# Mutating a nanobody against a DUF1878 protein

The starting design is a 124-residue nanobody (VHH) that sits against a largely helical surface of its target, a DUF1878 domain-containing protein from Bacillales.

Target sequence: MKNINEEIEILRFHQRLLLNLIRNPEAKLDYLFVEKNFTKQEAEELLETCDILSKRYEIEKAEGYMNFRPLFNQFERKVNPKITIKECIDACLSQGLYVSFMKEMDRV

Starting design: QVQLVESGGGLVQPGGSLRLSCAASGFFITLYNMNWVRQPPGKGLEWVSGIDMGGRRKVYADSVEGRFTIIRDNDKKMVYLQMTSLKTEDTAVYYCAKDQDTPGITRDVENLHEGQGTQVTVSS

Structure prediction before any mutation:
């Protein structure tokens, strides 16, 4: 059970995201964070996962790897259970985040 | 650990240009409104510019409007301040700052968390 200060932090985080969505309706990842009740820490953890795997994808692609099923499986295992991997991919592409990696994950 | 590291300052003549950089680590700037503030010699912090999370809303202090441009690159975790038509009054230590969970871009420096700073000196 969260204390009142933690609930206020979540609400302030979502309020900021909603204001951003007014000016930037393509921010579909921000929309998902609000819709699926993400905390700021959960959002940061998701972004960290995407950042690490996107960098690994670029390394593997440069080394000549052609099969990214193992990378997809790792992504799927690590994505926050509040969202599906498809929701994450679509939202990141709409918001212009990790585009090269997300396009490859969308092909798997 | 949250860190903001500014660079790109230096000595420049009036009318010159500089581009300041801010490297963020330990957090993702995509989740924050980002700002530049400055501290002129012998004075307190003053707000310079802010940019919202999506980068579409950019706001500037009246003293720099039309001369400075704030830019963010969320993938690289960078914020920039492109400064042109520099004046001696622009001499200050410049700080990149993240908000402390304000709903919108705040001009109140007490609601901002500054980085380490970079010196800009505009002198003949």
């Amino acid at each position: 059970m969260k204390n009142i200060n933690e609930e206020i932090e979540i609400l302030r985080f979502h309020q900021r995201l909603l204001l951003n969505l007014i000016r930037n309706p393509e921010a579909k990842l921000d929309y998902l964070f609000v819709e699926k009740n993400f905390t700021k820490q959960e959002a940061e953890e998701l972004l960290e996962t995407c950042d690490i795997l996107s960098k690994r994808y670029e390394i593997e692609k440069a080394e000549g790897y052609m099969n990214f099923r193992p990378l997809f499986n790792q992504f799927e295992r690590k994505v926050n259970p509040k969202i599906t991997i498809k929701e994450c991919i679509d939202a990141c592409l709409s918001q212009g985040l990790y585009v090269s990696f997300m396009k490859e994950m969308d092909r798997v | 650990q949250v860190q903001l590291v500014e660079s790109g300052g230096g000595l420049v003549q009036p009318g010159g240009s500089l581009r300041l950089s801010c490297a963020a680590s330990g957090f993702f700037i995509t989740l924050y409104n980002m700002n530049w503030v400055r501290q002129p010699p012998g004075k307190g912090l003053e707000w310079v510019s802010g940019i919202d999370m999506g980068g579409r809303r950019k706001v500037y202090a009246d003293s720099v409007e039309g001369r400075f441009t704030i830019i963010r690159d969320n993938d690289k975790k960078m914020v920039y301040l492109q400064m042109t038509s520099l004046k001696t009054e622009d001499t200050a230590v410049y700080y990149c700052a993240k908000d402390q969970d304000t709903p919108g871009i705040t001009r109140d420096v007490e609601n901002l968390h500054e980085g380490q700073g970079t010196q800009v000196t505009v002198s003949s």

Numbering runs sequentially along each chain, without an antibody scheme. All structures and outcomes here are computed predictions, untested by experiment.

The binder's Phe28 and Leu31 rest against target Leu47, and its Met53 lies along target Arg16, Leu17 and Asn20. Binder Asp99 and Asp101 form salt bridges with target Arg16, and Asp101 also reaches target Lys40. Each round mutates the best binder so far, called the template.

## Round 1

With lysine in place of Phe27, methionine in place of Phe28 and asparagine in place of Asp52, the binder is predicted to lose much of its affinity. No reliable pose emerges. Losing the Phe28 ring from the target helix around Leu47 may contribute, but the three effects cannot be separated.

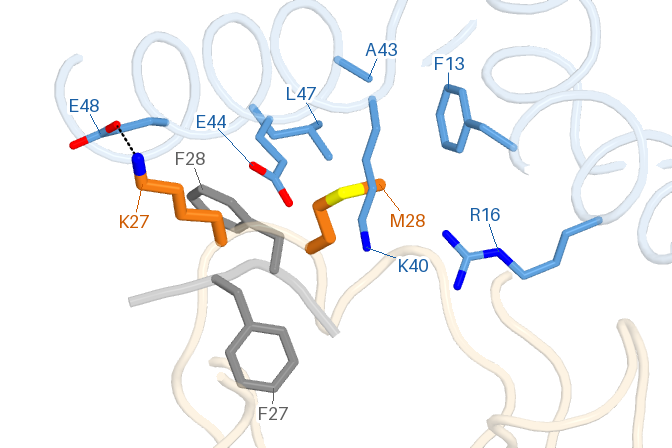
Methionine and lysine in place of Phe28 and Phe27 near target Glu44 and Leu47, with old side chains gray, new ones orange and target residues blue. In every panel, a dashed line is a polar contact in that particular model; the text counts only contacts that most of the models share.

## Round 2

When serine in place of Gly54 and glycine in place of Asp101 are modelled, the complex is greatly destabilized. Its arrangement becomes uncertain. Glycine cannot make Asp101's salt bridges to target Arg16 and Lys40, which is one plausible cause.

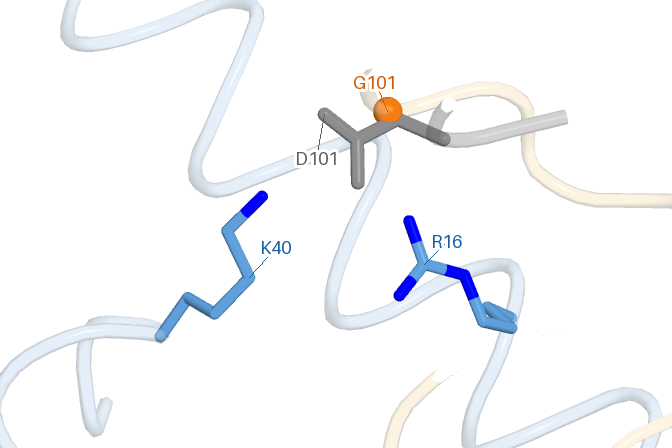
Glycine in place of Asp101, near target Arg16 and Lys40.

## Round 3

With glutamate in place of Tyr32 and aspartate in place of both Met53 and Thr102, interaction is expected to be strongly disfavoured. The binder cannot be placed confidently. Tyr32 hydrogen-bonds to target Lys40 and Glu44 in the template; an acid there might repel Glu44, while Asp53 would sacrifice methionine's nonpolar packing.

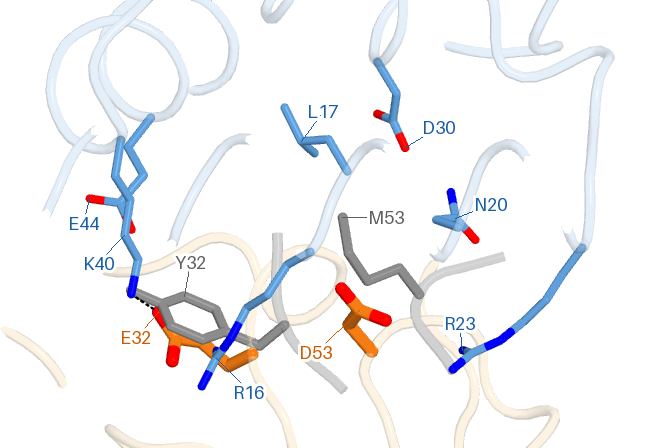
Glutamate and aspartate in place of Tyr32 and Met53, near target Arg16, Lys40 and Glu44.

## Round 4

The computed effect of histidine in place of Asn33, serine in place of Gly54 and leucine in place of Pro103 is favourable. Ser54 keeps the backbone hydrogen bond to target Asn20 and adds contact with Asn24. Leu103 reaches target Arg12 as well as Gln15, while position 33 still only grazes target Arg16.

Binder Thr102 gains a backbone hydrogen bond to that arginine, although binder Leu31 and Tyr32 lose some contacts. No mutation can be credited alone, and all three enter the template.

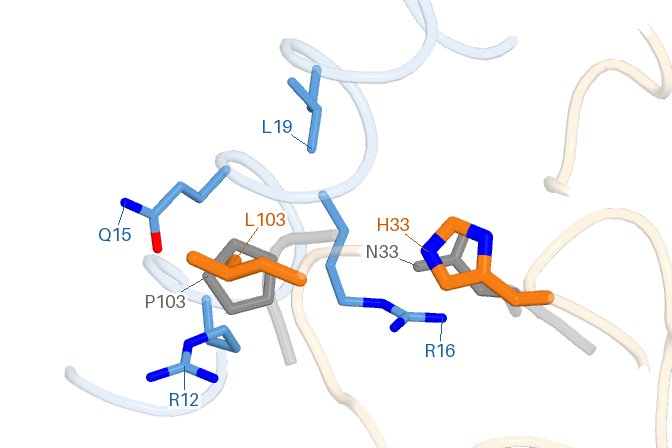
Leucine and histidine in place of Pro103 and Asn33, near target Arg12, Gln15 and Arg16.

## Round 5

Carrying tryptophan in place of both Met53 and Asp101, and threonine in place of Asp99, the binder is predicted to fall far short of the template. No dependable pose is found. The acids paired with target Arg16 and Lys40 are gone, and two bulky rings may be hard to accommodate.

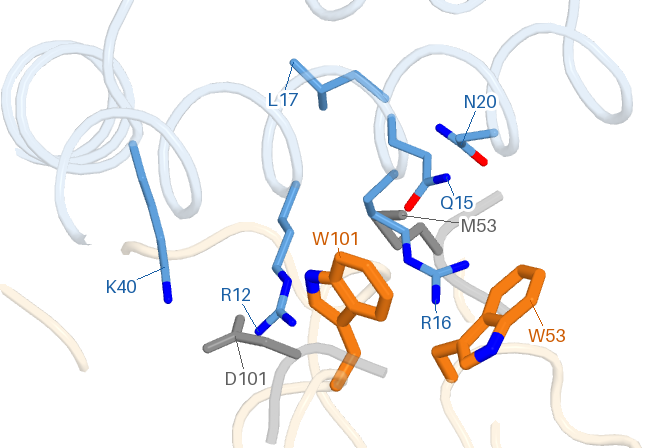
Tryptophan in place of Asp101 and Met53, near target Arg16, Asn20 and Lys40.

## Round 6

Lysine in place of Met53 is predicted to cut affinity sharply. This mutation alone leaves the pose unresolved. Methionine lies against target Arg16 and Asn20, so lysine probably brings positive charge too close to the arginine.

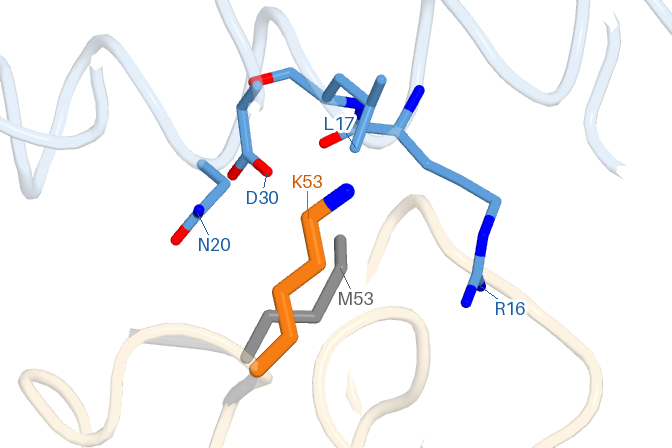
Lysine in place of Met53, overlaid on the template's pose near target Arg16 and Asn20.

## Round 7

When glutamate in place of Arg57 is modelled, the complex is stabilized. Both side chains touch target Arg23, but a pairing of like charges becomes a salt bridge, which likely explains the gain. Glu57 joins the template.

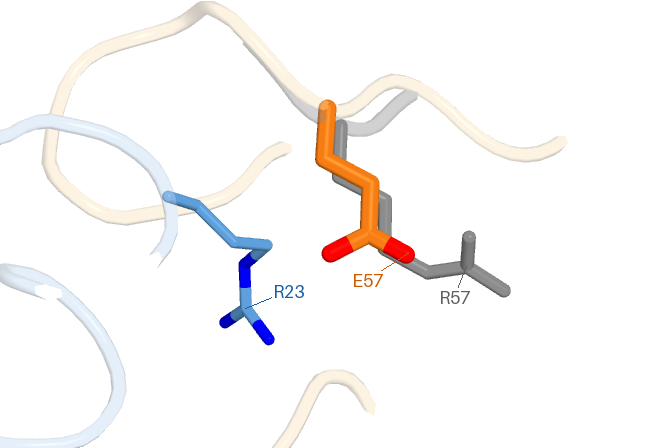
Glutamate in place of Arg57, beside target Arg23.

## Round 8

With isoleucine in place of Thr30, glycine in place of Ser54 and threonine in place of Leu103, interaction is predicted to be disfavoured. Ile30 adds contact with target Leu97, but Gly54 loses target Asn24, and Thr103 gives up leucine's packing against target Arg12, Gln15 and Leu19. The losses apparently outweigh the gain.

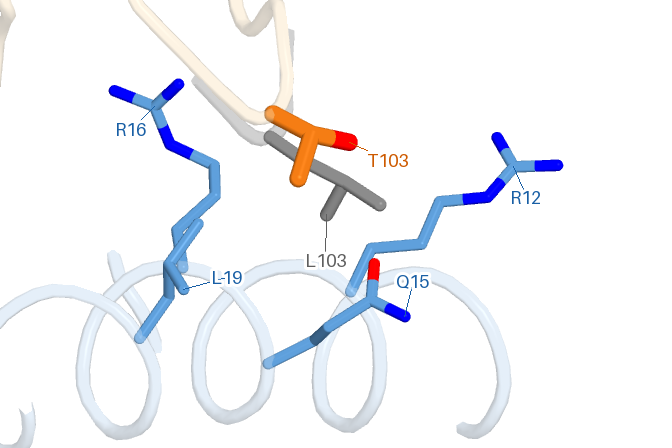
Threonine in place of Leu103, near target Arg12, Gln15 and Leu19.

## Round 9

The computed effect of proline in place of His33, threonine in place of Leu103 and lysine in place of Asn111 is strongly unfavourable. No trustworthy pose results. Of the replaced residues, only Leu103 makes substantial target contact, though proline could also distort the binder's backbone.

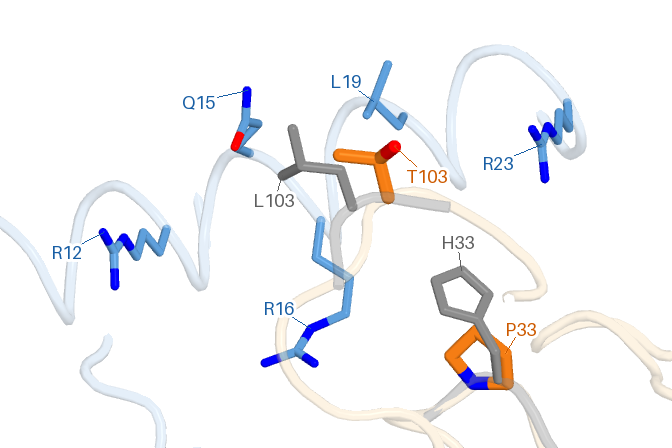
Threonine and proline in place of Leu103 and His33, near target Gln15, Arg16 and Arg23.

## Round 10

With histidine in place of Leu103, the binder is expected to trail the template by a wide margin. Histidine gains a hydrogen bond to target Gln15 and still touches Leu19, but loses Arg12. The site seems to prefer an aliphatic side chain to a polar ring.

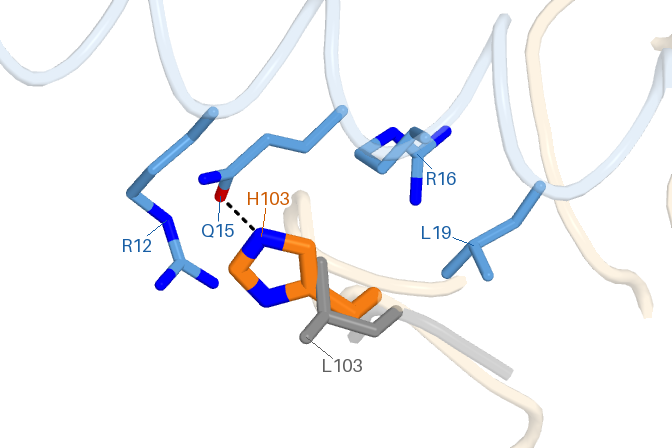
Histidine in place of Leu103, near target Arg12, Gln15 and Leu19.

## Round 11

Aspartate in place of Tyr32 brings a large predicted loss of affinity. A hydrogen bond to target Lys40 gives way to salt bridges with Arg16 and Lys40, but the new charge also sits near target Glu44. Repulsion and the cost of stripping water from a carboxylate may outweigh both bridges.

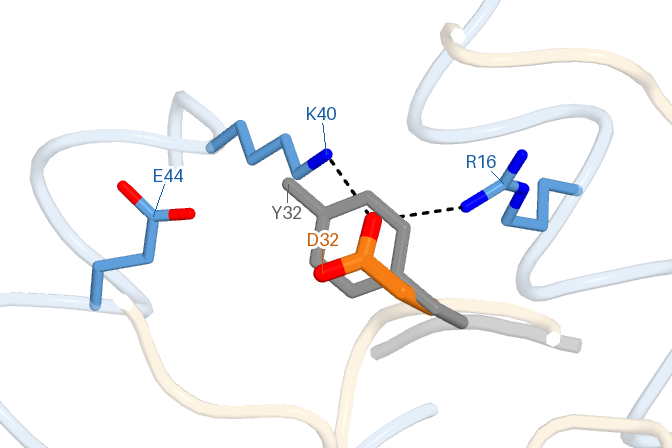
Aspartate in place of Tyr32, near target Arg16, Lys40 and Glu44.

## Round 12

When valine in place of Thr30 and glycine in place of Ser54 are modelled, the complex is essentially unaffected. Valine touches target Leu47 as threonine does, while glycine loses target Asn24 but keeps the backbone bond to Asn20. The template stands, and Thr103 becomes the likelier cause of the loss in round 8.

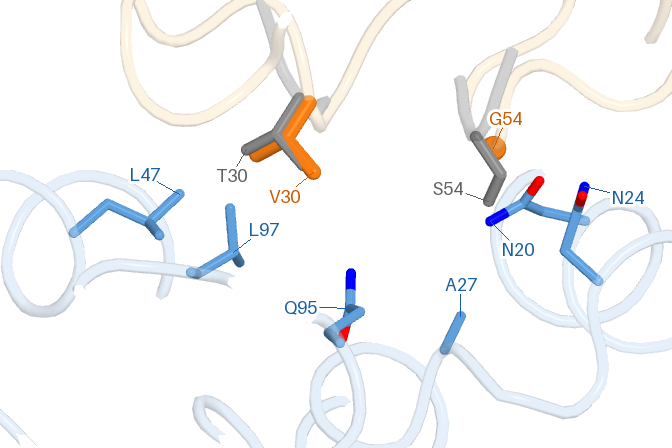
Glycine and valine in place of Ser54 and Thr30, near target Asn20, Asn24 and Leu47.

## Round 13

With isoleucine in place of Asp52 and glycine in place of Asp101, interaction is predicted to be heavily disfavoured. The binder finds no convincing placement. In the template these aspartates pair with target Arg23 and Lys40 respectively, and either loss could matter.

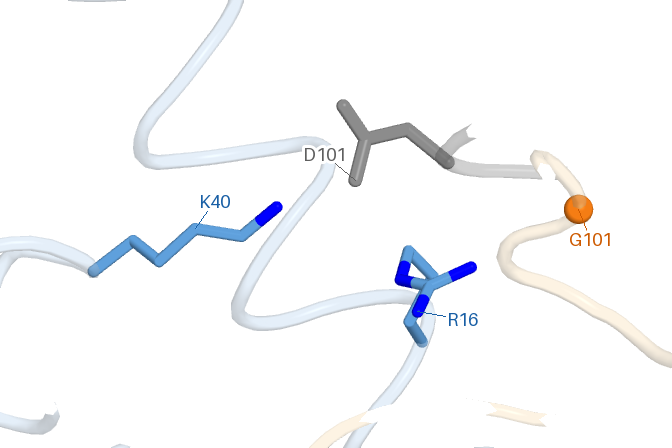
Glycine in place of Asp101, overlaid on the template's pose near target Arg16 and Lys40.

## Round 14

Leucine in place of both Phe28 and Asp52, with histidine in place of Arg56, has a very unfavourable computed effect. The pose is again uncertain. Removing the ring against target Leu47 or the salt bridge to target Arg23 may be responsible, although Arg56's contact with target Asn24 is also at stake.

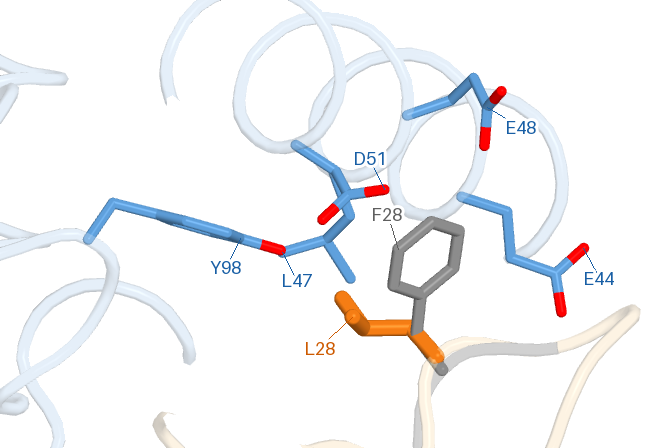
Leucine in place of Phe28, overlaid on the template's pose near target Leu47, Glu48 and Asp51.

## Round 15

Carrying glutamine in place of Met53 and glutamate in place of Thr102, the binder is predicted to underperform the template badly. Gln53 only brushes target Arg16 and Asn20, where methionine packs. Glu102 touches that arginine without threonine's backbone hydrogen bond, and binder Asp99 loses its salt bridge to it. A loosened hold on Arg16 is the likely cause.

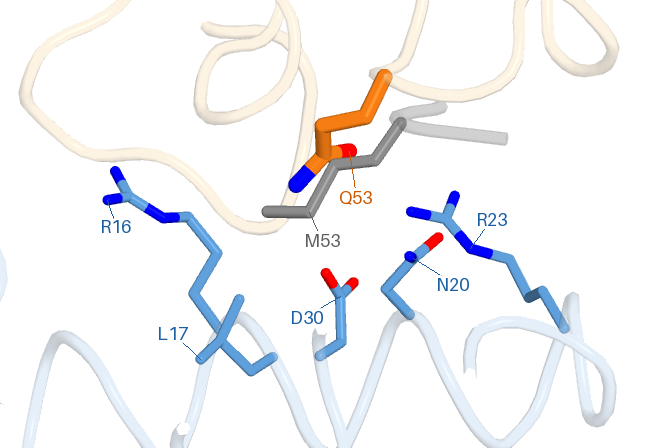
Glutamine in place of Met53, near target Arg16, Asn20 and Arg23.

## Round 16

With glycine in place of Arg56 and isoleucine in place of Leu103, the binder is predicted to gain affinity. Position 56 trades packing against target Asn24 for a backbone hydrogen bond, while position 103 retains only target Gln15. Binder Met53 gains a backbone bond to target Asn20, and binder Thr30 reaches target Leu97.

Glycine may let its loop settle more snugly, but neither mutation is tested alone. Both enter the template.

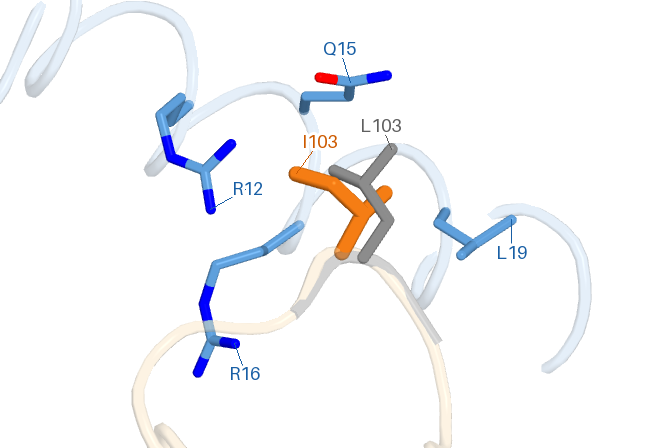
Isoleucine in place of Leu103, near target Arg12, Gln15 and Leu19.

## Round 17

When glycine in place of Leu31, aspartate in place of Ser54 and lysine in place of Gly56 are modelled, the complex is severely destabilized. No clear pose remains. Glycine cannot supply leucine's hydrophobic contact with target Phe13 and Leu47, and the other mutations may disturb the loop beside target Asn20 and Asn24.

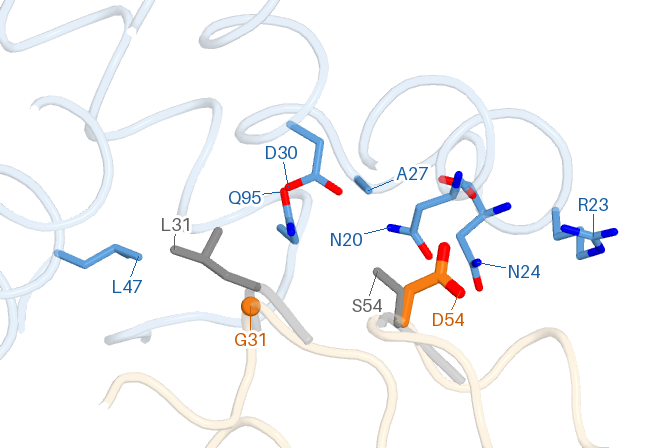
Aspartate and glycine in place of Ser54 and Leu31, overlaid on the template's pose near target Asn20, Asn24 and Leu47.

## What the target wants from a binder

The best design comes from round 16 and is predicted to bind far better than the start. It carries the new residues His33, Ser54, Gly56, Glu57 and Ile103.

Final design: QVQLVESGGGLVQPGGSLRLSCAASGFFITLYHMNWVRQPPGKGLEWVSGIDMSGGEKVYADSVEGRFTIIRDNDKKMVYLQMTSLKTEDTAVYYCAKDQDTIGITRDVENLHEGQGTQVTVSS

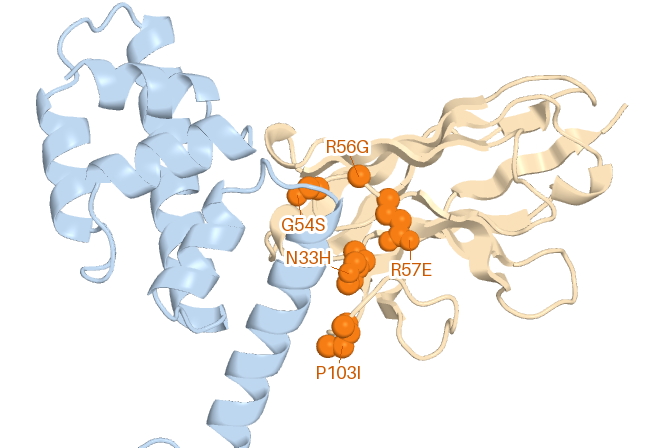
The final complex, with the target pale blue, the binder pale orange and side chains that differ from the start as orange spheres.

The predictions favour nonpolar binder side chains against the target's helices: Phe28 and Leu31 around target Leu47, Met53 along target Arg16 and Asn20, and leucine or isoleucine at 103 beside target Gln15. They also favour keeping binder Tyr32, Asp99 and Asp101 facing target Arg16 and Lys40.

Near target Asn20 and Asn24, the preferred binder loop keeps Asp52 and offers backbone hydrogen bonds from small residues at 54 and 56. Glutamate is preferred to arginine at 57, although its salt bridge is not among the final design's contacts.

The clearest things to avoid, each isolated by a single mutation, are lysine at 53, histidine at 103 and aspartate at 32. The last two show that an added hydrogen bond or salt bridge need not improve predicted binding. Replacing Phe28, Leu31 or the aspartates at 52, 99 and 101 also looks risky, though that evidence comes only from combined mutations.